The starting design was an 86-residue minibinder that lay against its target, a bacterial polymerase beta nucleotidyltransferase domain-containing protein, through two helices and the loop between them.

Target sequence: MNTLSASKREKITTILTKVLNSEEGVTFAYLYGSFVTDNFFRDIDIFIYTSEDKDFFVYPVNVKEKLFDAVAKSGIDTFVVDSFDVRIINDDPYDIMIDILREGRLIVDKEPDIRKDYIERISDEYRVNYFILDEAYGEDR

Starting binder sequence: DEKKRRRLRRLILKNFFKEVLYYAAIPKVRGLSNDGKRKIRKYVYDVKEYLQEFLKSTSDDFGSPEDLEIIRAILEAIPILEELLS

In silico complex, binder last:
């Protein structure tokens, strides 16, 4: 569990943003989870949309290593590589992504039109399936 | 060089475990659309395929207790997720 000041979290966010902006394969990225919302956190959750067919299993590891190296190089030594949880969101279900898109912090936006199209797709899928779920659960909306 | 390959493999395995737990922890996984469930099932299939290739390629080098613990954790978590997706 980590308890870092808002100032230090902002320094970390700036470093993450710089590294992810320099990554050829990252089109946009969000932060979400306890690093963004809580006084205590264990991992930093990073959600990336890739512009190419990146290896779904290897590329997140390559990215997390670069994020770790950059943060460590800045003099912040409270993390290990595994503290950075990088996830490719290109094909994630709407149920997962709707909360991240609504409550997450956008930190990289290289192609605003691509991100807008992604948000519209997730929102449309949520709206269609919300009506289906509402019928199934009726009284719980 | 060989240390780097082992380190990369271990990080990949840890990511699999975290991602399986991430999906299993999502509220209302049972109520996902058929398309949403299909996407998660595809992920589970891809993880199983990777584990099979991992096991074939590293028979004697596979053997660190830490790697085996991670693989066991993934294999124990997958049926839980699959039940939620049914």
């Amino acid at each position: 569990m980590n308890t870092l000041s808002a100032s230090k979290r902002e320094k970390i966010t700036t470093i993450l943003t710089k590294v992810l902006n320099s990554e050829e394969g990252v089109t946009f990225a969000y932060l979400y989870g306890s690093f963004v919302t809580d006084n205590f956190f264990r991992d930093i959750d990073i959600f990336i949309y890739t512009s190419e067919d990146k290896d779904f299993f290897v590329y997140p590891v390559n990215v997390k290593e670069k994020l770790f190296d950059a943060v460590a190089k800045s003099g912040i030594d409270t993390f290990v590589v595994d503290s950075f949880d990088v996830r490719i969101i290109n094909d994630d279900p709407y149920d997962i992504m709707i909360d991240i898109l609504r409550e997450g912090r956008l930190i990289v936006d290289k192609e605003p039109d691509i991100r807008k199209d992604y948000i519209e797709r997730i929102s449309d899928e949520y709206r269609v399936n919300y009506f289906i779920l509402d019928e199934a659960y009726g009284e719980d909306r | 060089d060989e240390k780097k390959r082992r380190r990369l493999r271990r990080l990949i395995l840890k990511n699999f475990f975290k991602e399986v737990l991430y999906y299993a922890a999502i509220p209302k996984v049972r109520g996902l659309s058929n398309d949403g469930k299909r996407k998660i099932r595809k992920y589970v299939y891809d993880v199983k395929e990777y584990l099979q290739e991992f096991l074939k390629s590293t028979s004697d080098d596979f053997g660190s207790p830490e790697d085996l613990e991670i693989i066991r954790a993934i294999l124990e978590a997958i049926p839980i997720l699959e039940e939620l997706l049914s």

The binder's first helix ran from the target's Val61 and Glu65, past Lys64 and Asp82, to Arg87 and Ile96. The loop met the target from Tyr94 to Ile96, and the second helix rested on its Pro93, Phe56 and Phe57. All structures were computed, and every binding outcome was a prediction drawn from them, not a measurement. Each round of swaps was made on the best binder so far, the working design, and compared with it.

The first design, with aspartate in place of Lys39 and asparagine in place of Asp46, ranked worse. Lys39 had rested on the target's Pro93, near the like-charged Arg121, and Asp46 on its Phe57. Reversing a charge might have eased that repulsion, but the variant could not be placed reliably, leaving the cause open.

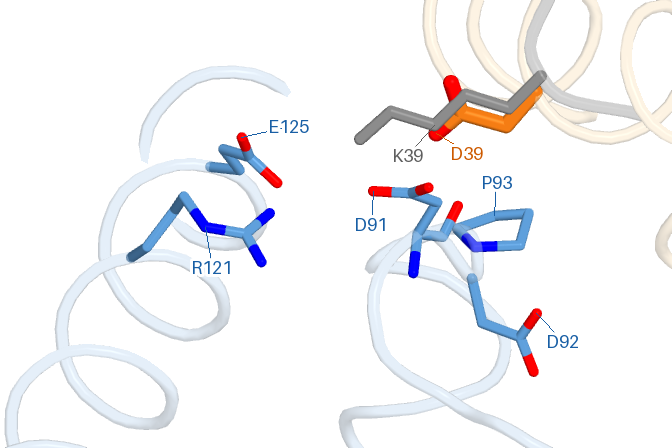
Aspartate in place of Lys39 near Pro93 and Arg121, with the old side chain gray, the new one orange and target residues blue. Only one of the repeated predictions is pictured each time, with dashes for its possible hydrogen bonds; the discussion ignores those that don't recur across predictions.

With aspartate in place of Leu11 and lysine in place of Ile12, computed binding went down. Leu11 had nestled against the target's Val61, Glu65 and Val81, while Ile12 grazed Phe57, Val58 and Val61. No dependable pose emerged, but charges probably suited this largely nonpolar patch poorly.

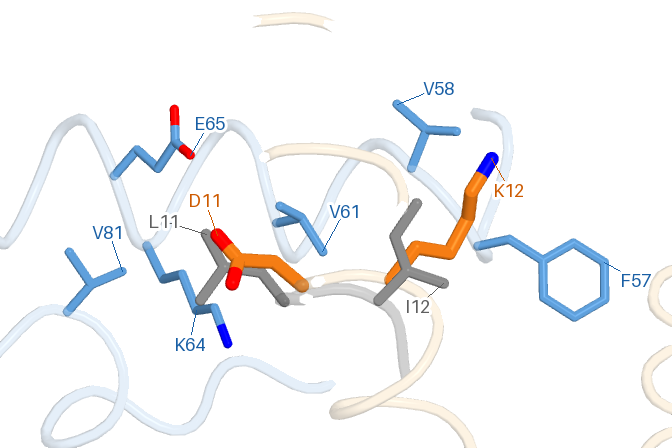
Aspartate in place of Leu11 and lysine in place of Ile12, with target Phe57, Val61, Glu65 and Val81.

Valine in place of Lys14 and tyrosine in place of Ile40 were predicted to impair binding. Lys14 had only brushed the target's Asp82, whereas Ile40 sat against its Pro93. Tyrosine may have been too bulky there, although the new arrangement was uncertain.

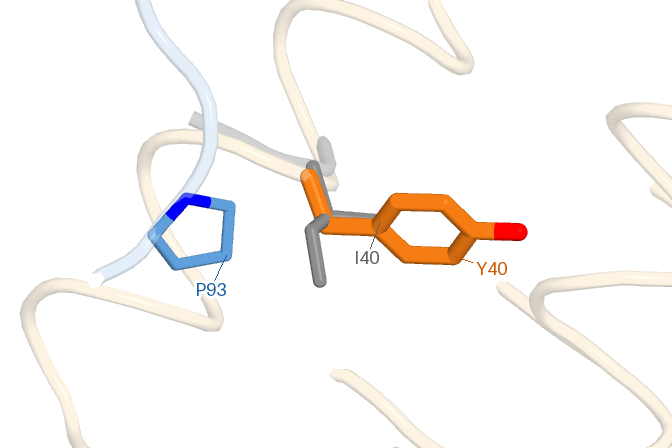
Tyrosine in place of Ile40, beside target Pro93.

A design with phenylalanine in place of Tyr50 was less likely to bind, by the model. The tyrosine had lain against the target's Phe57. Since only its hydroxyl was removed, that group seemed to matter, but there was no trustworthy pose to show why.

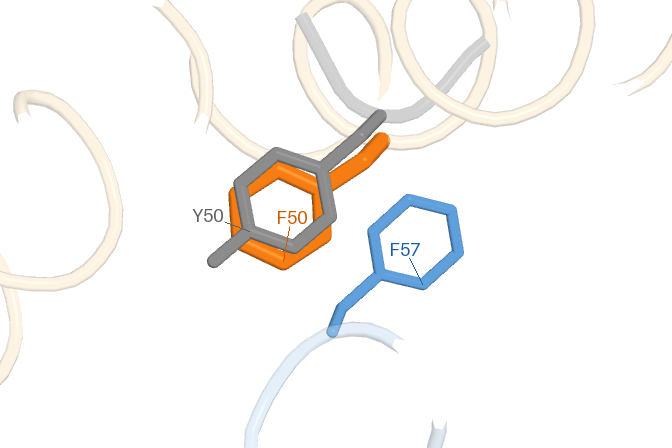
Phenylalanine in place of Tyr50, beside target Phe57.

Asparagine in place of Gly31, combined with tyrosine in place of Ile40, ranked worse. The loop glycine had scarcely reached the target's Leu133, and the new contacts were unresolved. Both designs with tyrosine at position 40 had now lost ground, suggesting that the target's Pro93 suited isoleucine better, though neither isolated that swap.

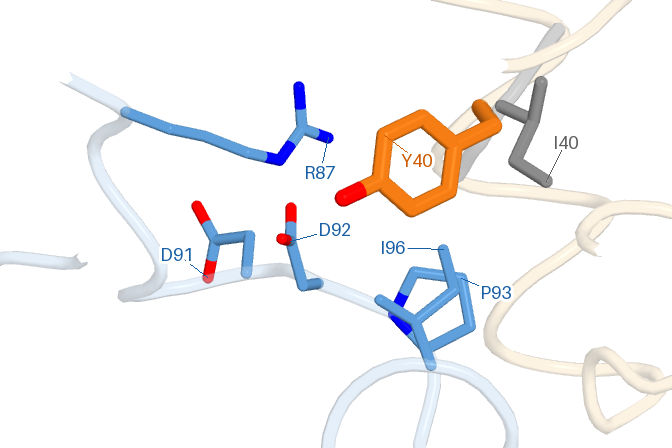
Tyrosine in place of Ile40, laid onto the earlier design's pose, with target Asp92, Pro93 and Ile96.

With tryptophan in place of Tyr22, computed binding went up sharply. Tyrosine had contacted the target's Arg87 and Ile96, whereas tryptophan lay against Arg87 and Phe47. The larger ring plausibly reached further while offering a broad face to the arginine's flat, charged group. Elsewhere, binder Ser33 gained a hydrogen bond to target Asp95, binder Tyr23 lost one to target Arg87, and binder Asp35 no longer lay close to target Glu125. This became the working design.

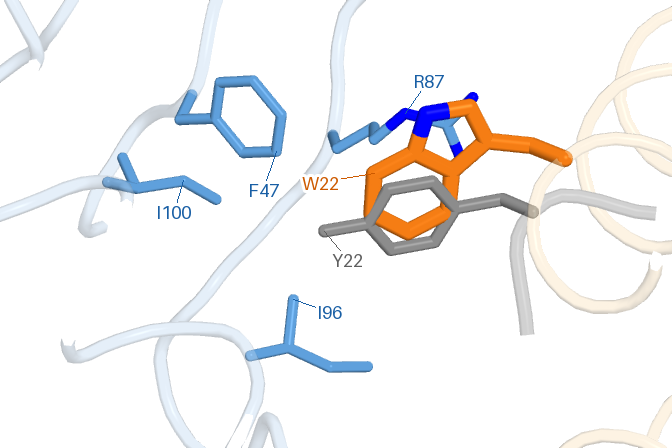
Tryptophan in place of Tyr22, among target Phe47, Arg87 and Ile96.

Threonine in place of Glu19 and asparagine in place of Ile26 were predicted to improve binding. In the working design Glu19 had merely leaned on the target's Arg87, and threonine formed a hydrogen bond to it. Asn26 preserved the contact with target Ile96, while binder Ser33 lost its bond to target Asp95. The threonine's bond may have helped, but the effects could not be separated, and both swaps were carried forward.

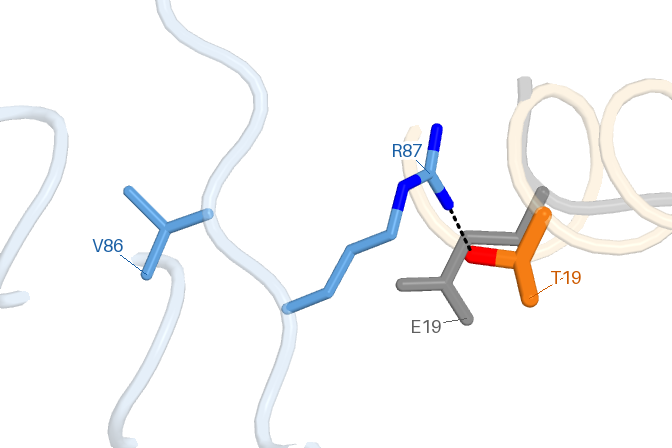
Threonine in place of Glu19, with target Val86 and Arg87.

Phenylalanine in place of Lys18, together with glutamate in place of Leu32, ranked far worse. Lys18 had formed salt bridges with the target's Asp43 and Asp85 and a hydrogen bond to its Asp82 backbone, and Leu32 had rested on its Asp95. The pose was uncertain, but removing a positive charge and adding a negative one probably clashed with this acidic surface.

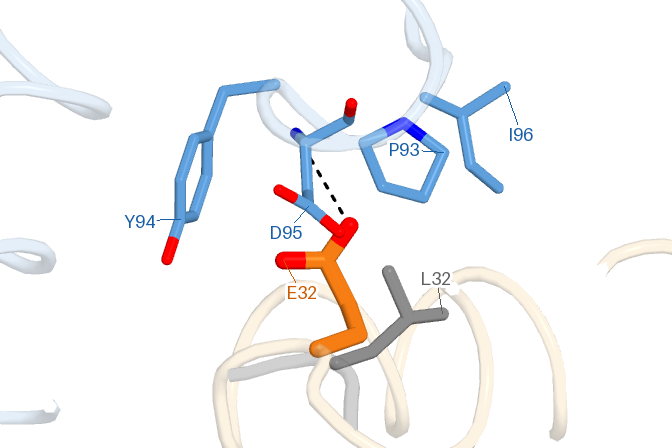
Glutamate in place of Leu32, along target Pro93 to Ile96.

Computed binding went down with arginine in place of Lys28 and serine in place of Asp35. Arginine kept the salt bridge to the target's Asp99 but lacked lysine's hydrogen bond to its Asp95 backbone. Asp35 had again been near target Glu125, and serine found no lasting partner. Binder Lys39 also left target Asp91, so lost contacts may have outweighed any relief of repulsion.

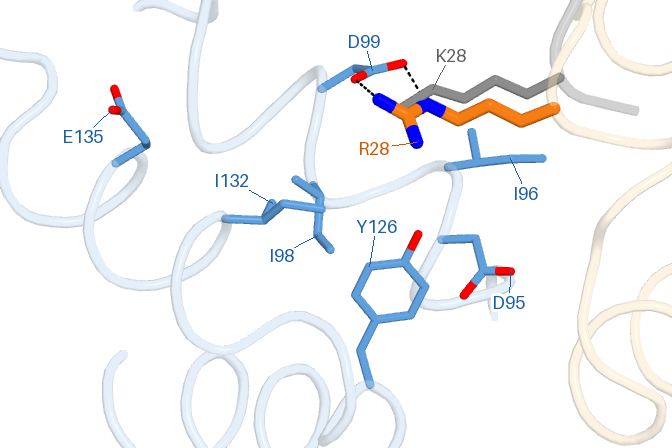
Arginine in place of Lys28, with target Asp95 and Asp99.

The design carrying threonine in place of Ile12 and glutamine in place of Thr19 ranked worse. Glutamine still hydrogen-bonded to the target's Arg87, but Thr12 only skimmed its Phe57, against which isoleucine had by now settled. Thinner nonpolar contact was a likely cause, alongside the separation of binder Lys39 from target Asp91.

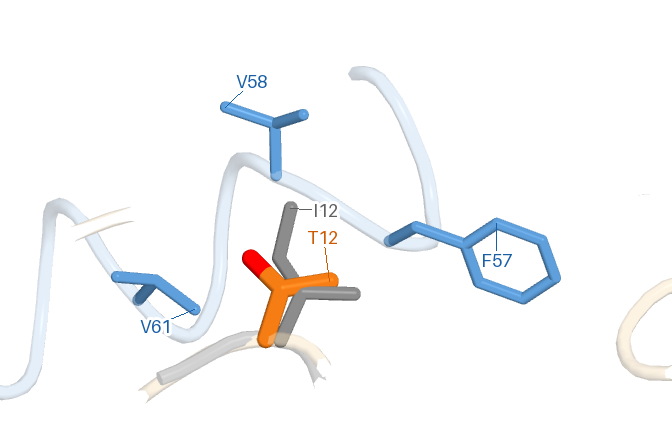
Threonine in place of Ile12, near target Phe57, Val58 and Val61.

Histidine in place of Ile12 made the binder much less likely to bind, by the model. No reliable placement was found. As with lysine and threonine, a more polar side chain appeared a poor substitute beside the target's Phe57, and here the swap stood alone.

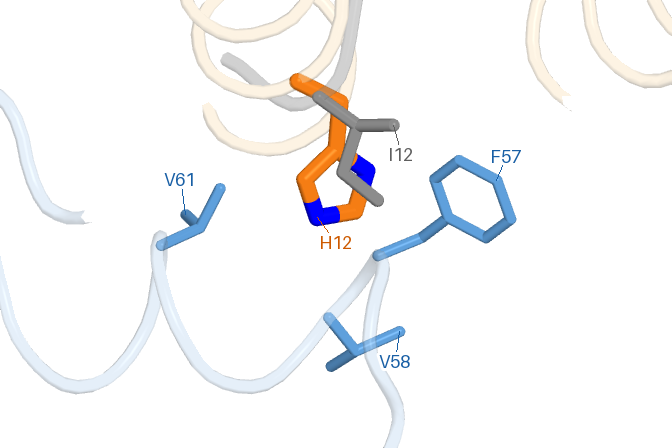
Histidine in place of Ile12, near target Phe57, Val58 and Val61.

With arginine in place of Lys14 and glutamate in place of Trp22, computed binding fell steeply. Arginine retained a salt bridge that Lys14 now made to the target's Asp82. Glutamate paired with target Arg87, but surrendered the ring's contacts with Phe47 and Ile96 and approached the like-charged Asp85. The binder's Lys18 and Tyr23 lost hydrogen bonds, and Asn26 its packing. A salt bridge apparently could not replace the aromatic surface.

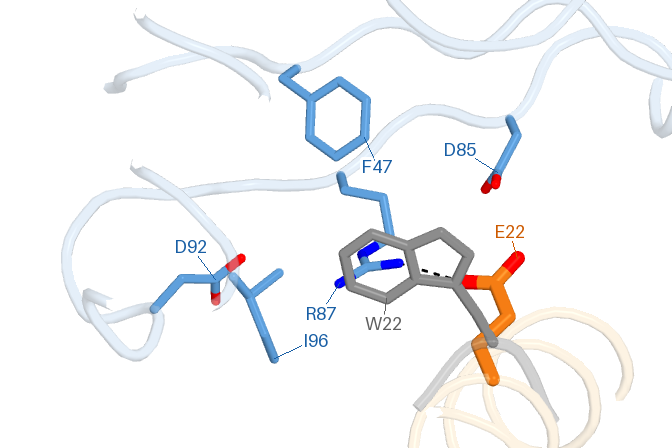
Glutamate in place of Trp22, among target Phe47, Asp85, Arg87 and Ile96.

Tyrosine in place of Lys28 was predicted to impair binding severely. The neutral ring hardly reached the target's Asp99, forfeiting both that salt bridge and the bond to its Asp95 backbone. This suggested that lysine's charged tip anchored the loop.

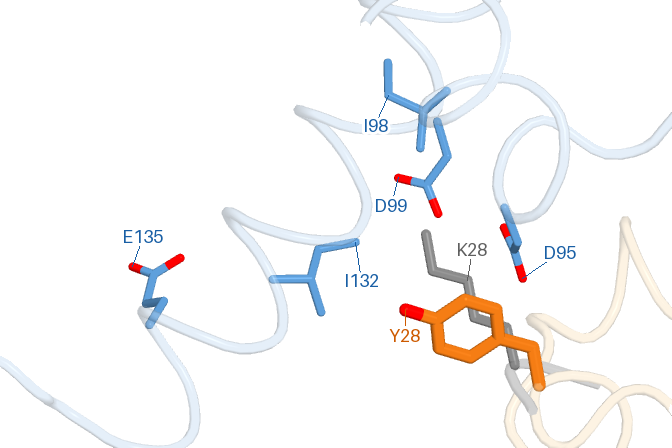
Tyrosine in place of Lys28, with target Asp95 and Asp99.

A design with aspartate in place of Lys18 and leucine in place of Lys28 ranked far worse. Both lysines' salt bridges vanished, and Asp18 faced the target's Asp85, though it made a backbone hydrogen bond with Arg87. The binder shifted, setting Leu28 against target Pro93 to Asp95 and giving its own Arg7 new partners, while its Leu8, Lys14 and Tyr23 lost contacts. The gains seemingly could not offset the lost charge pairing.

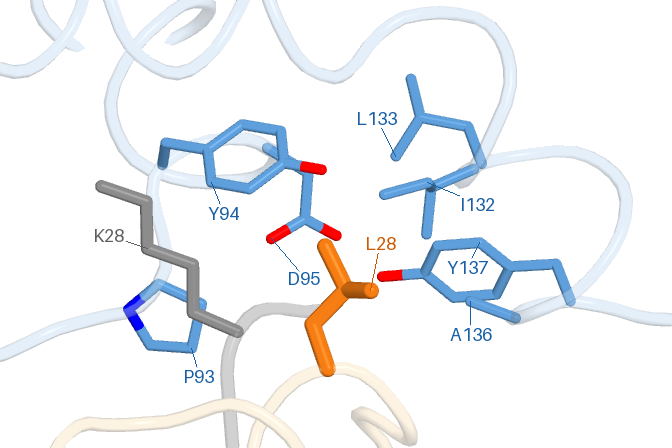
Leucine in place of Lys28 near target Pro93, Tyr94 and Asp95, with the old binder laid onto the new pose.

Tyrosine in place of Trp22 and arginine in place of Lys28 sent computed binding far down. The complex was too uncertain to interpret, but the result agreed with earlier signs favoring tryptophan against the target's Phe47 and Arg87, and lysine at its Asp95 backbone.

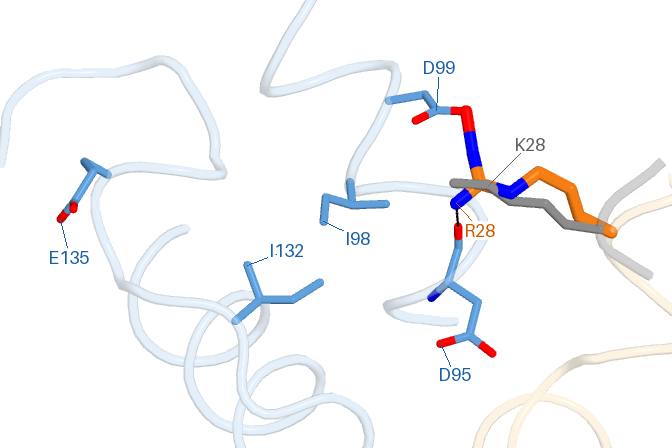
Arginine in place of Lys28, near target Asp95, Ile98 and Asp99.

With threonine in place of Asn15, the design was far less likely to bind, by the model. Both residues hydrogen-bonded to the target's Lys64, and the only loss was binder Lys39's contact with target Asp91. The contacts did not explain so large a drop.

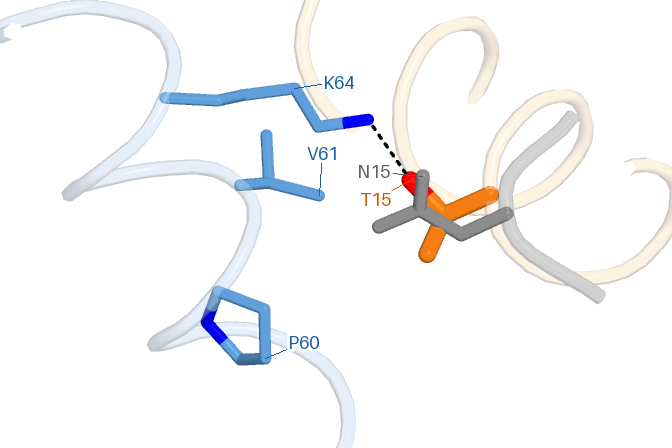
Threonine in place of Asn15, with target Pro60, Val61 and Lys64.

Arginine in place of Lys14, paired with methionine in place of Leu32, ranked better. Arginine added packing to the salt bridge with the target's Asp82. Where leucine had met only target Asp95, the longer, flexible methionine spread over Pro93, Asp95 and Ile96, and binder Ser33 regained its bond to Asp95. Either swap could have contributed, and both entered the working design.

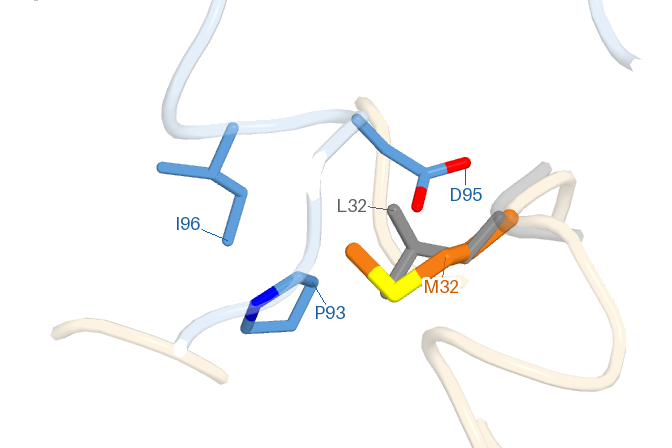
Methionine in place of Leu32, with target Pro93, Asp95 and Ile96.

Leucine in place of Tyr43 and phenylalanine in place of Tyr50 were predicted to impair binding greatly. Leucine met the target's Phe57 instead of Phe56, while Phe50 made no steady contact, and binder Lys39 came away from target Pro93. The tyrosines may have held the second helix against this aromatic pair.

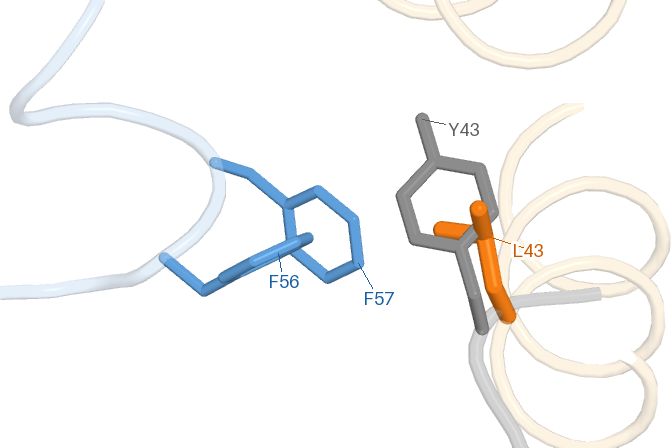
Leucine in place of Tyr43, beside target Phe56 and Phe57.

Threonine in place of Val47 lowered computed binding. Valine had lightly touched the target's Phe57, and the similarly shaped but polar threonine had no consistent partner. Even the rim of this patch seemed to favor a nonpolar group.

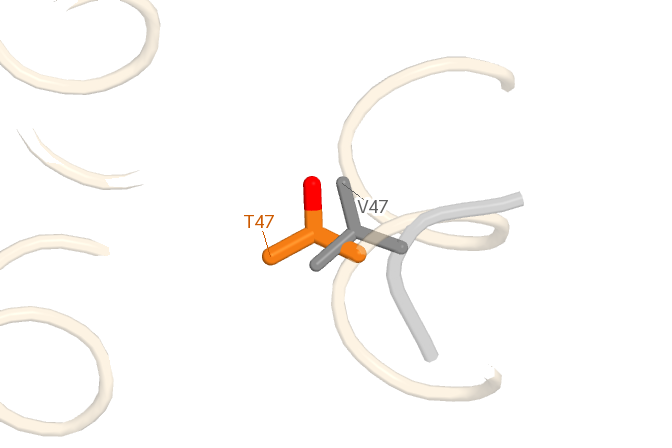
Threonine in place of Val47, with no target residue close enough to be drawn.

The best design overall therefore carried Arg14, Thr19, Trp22, Asn26 and Met32, and ranked far better than the start, with a confidently predicted interface.

Final binder sequence: DEKKRRRLRRLILRNFFKTVLWYAANPKVRGMSNDGKRKIRKYVYDVKEYLQEFLKSTSDDFGSPEDLEIIRAILEAIPILEELLS

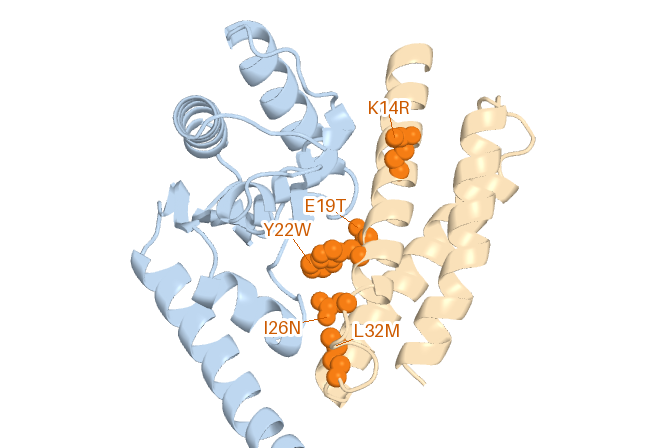
The final complex, with the target pale blue, the binder pale orange and side chains that differ from the start as orange spheres.

Taken together, the predictions favored a large aromatic residue at binder position 22, against the target's Phe47, Arg87 and Ile96, flanked by lysines at 18 and 28 facing target aspartates. They favored nonpolar residues at binder positions 11, 12 and 47 and tyrosines at 43 and 50 around the target's Phe56, Phe57 and Val61, along with asparagine at 15 and, less certainly, isoleucine at 40. Thr19 with Asn26, and Arg14 with Met32, were supported only as pairs. The predictions disfavored polar groups on the nonpolar patch, loss of positive charge opposite the aspartates, and trading the tryptophan for a salt bridge. Even modest swaps, such as removing a hydroxyl or keeping a hydrogen bond through a different side chain, could lower predicted binding.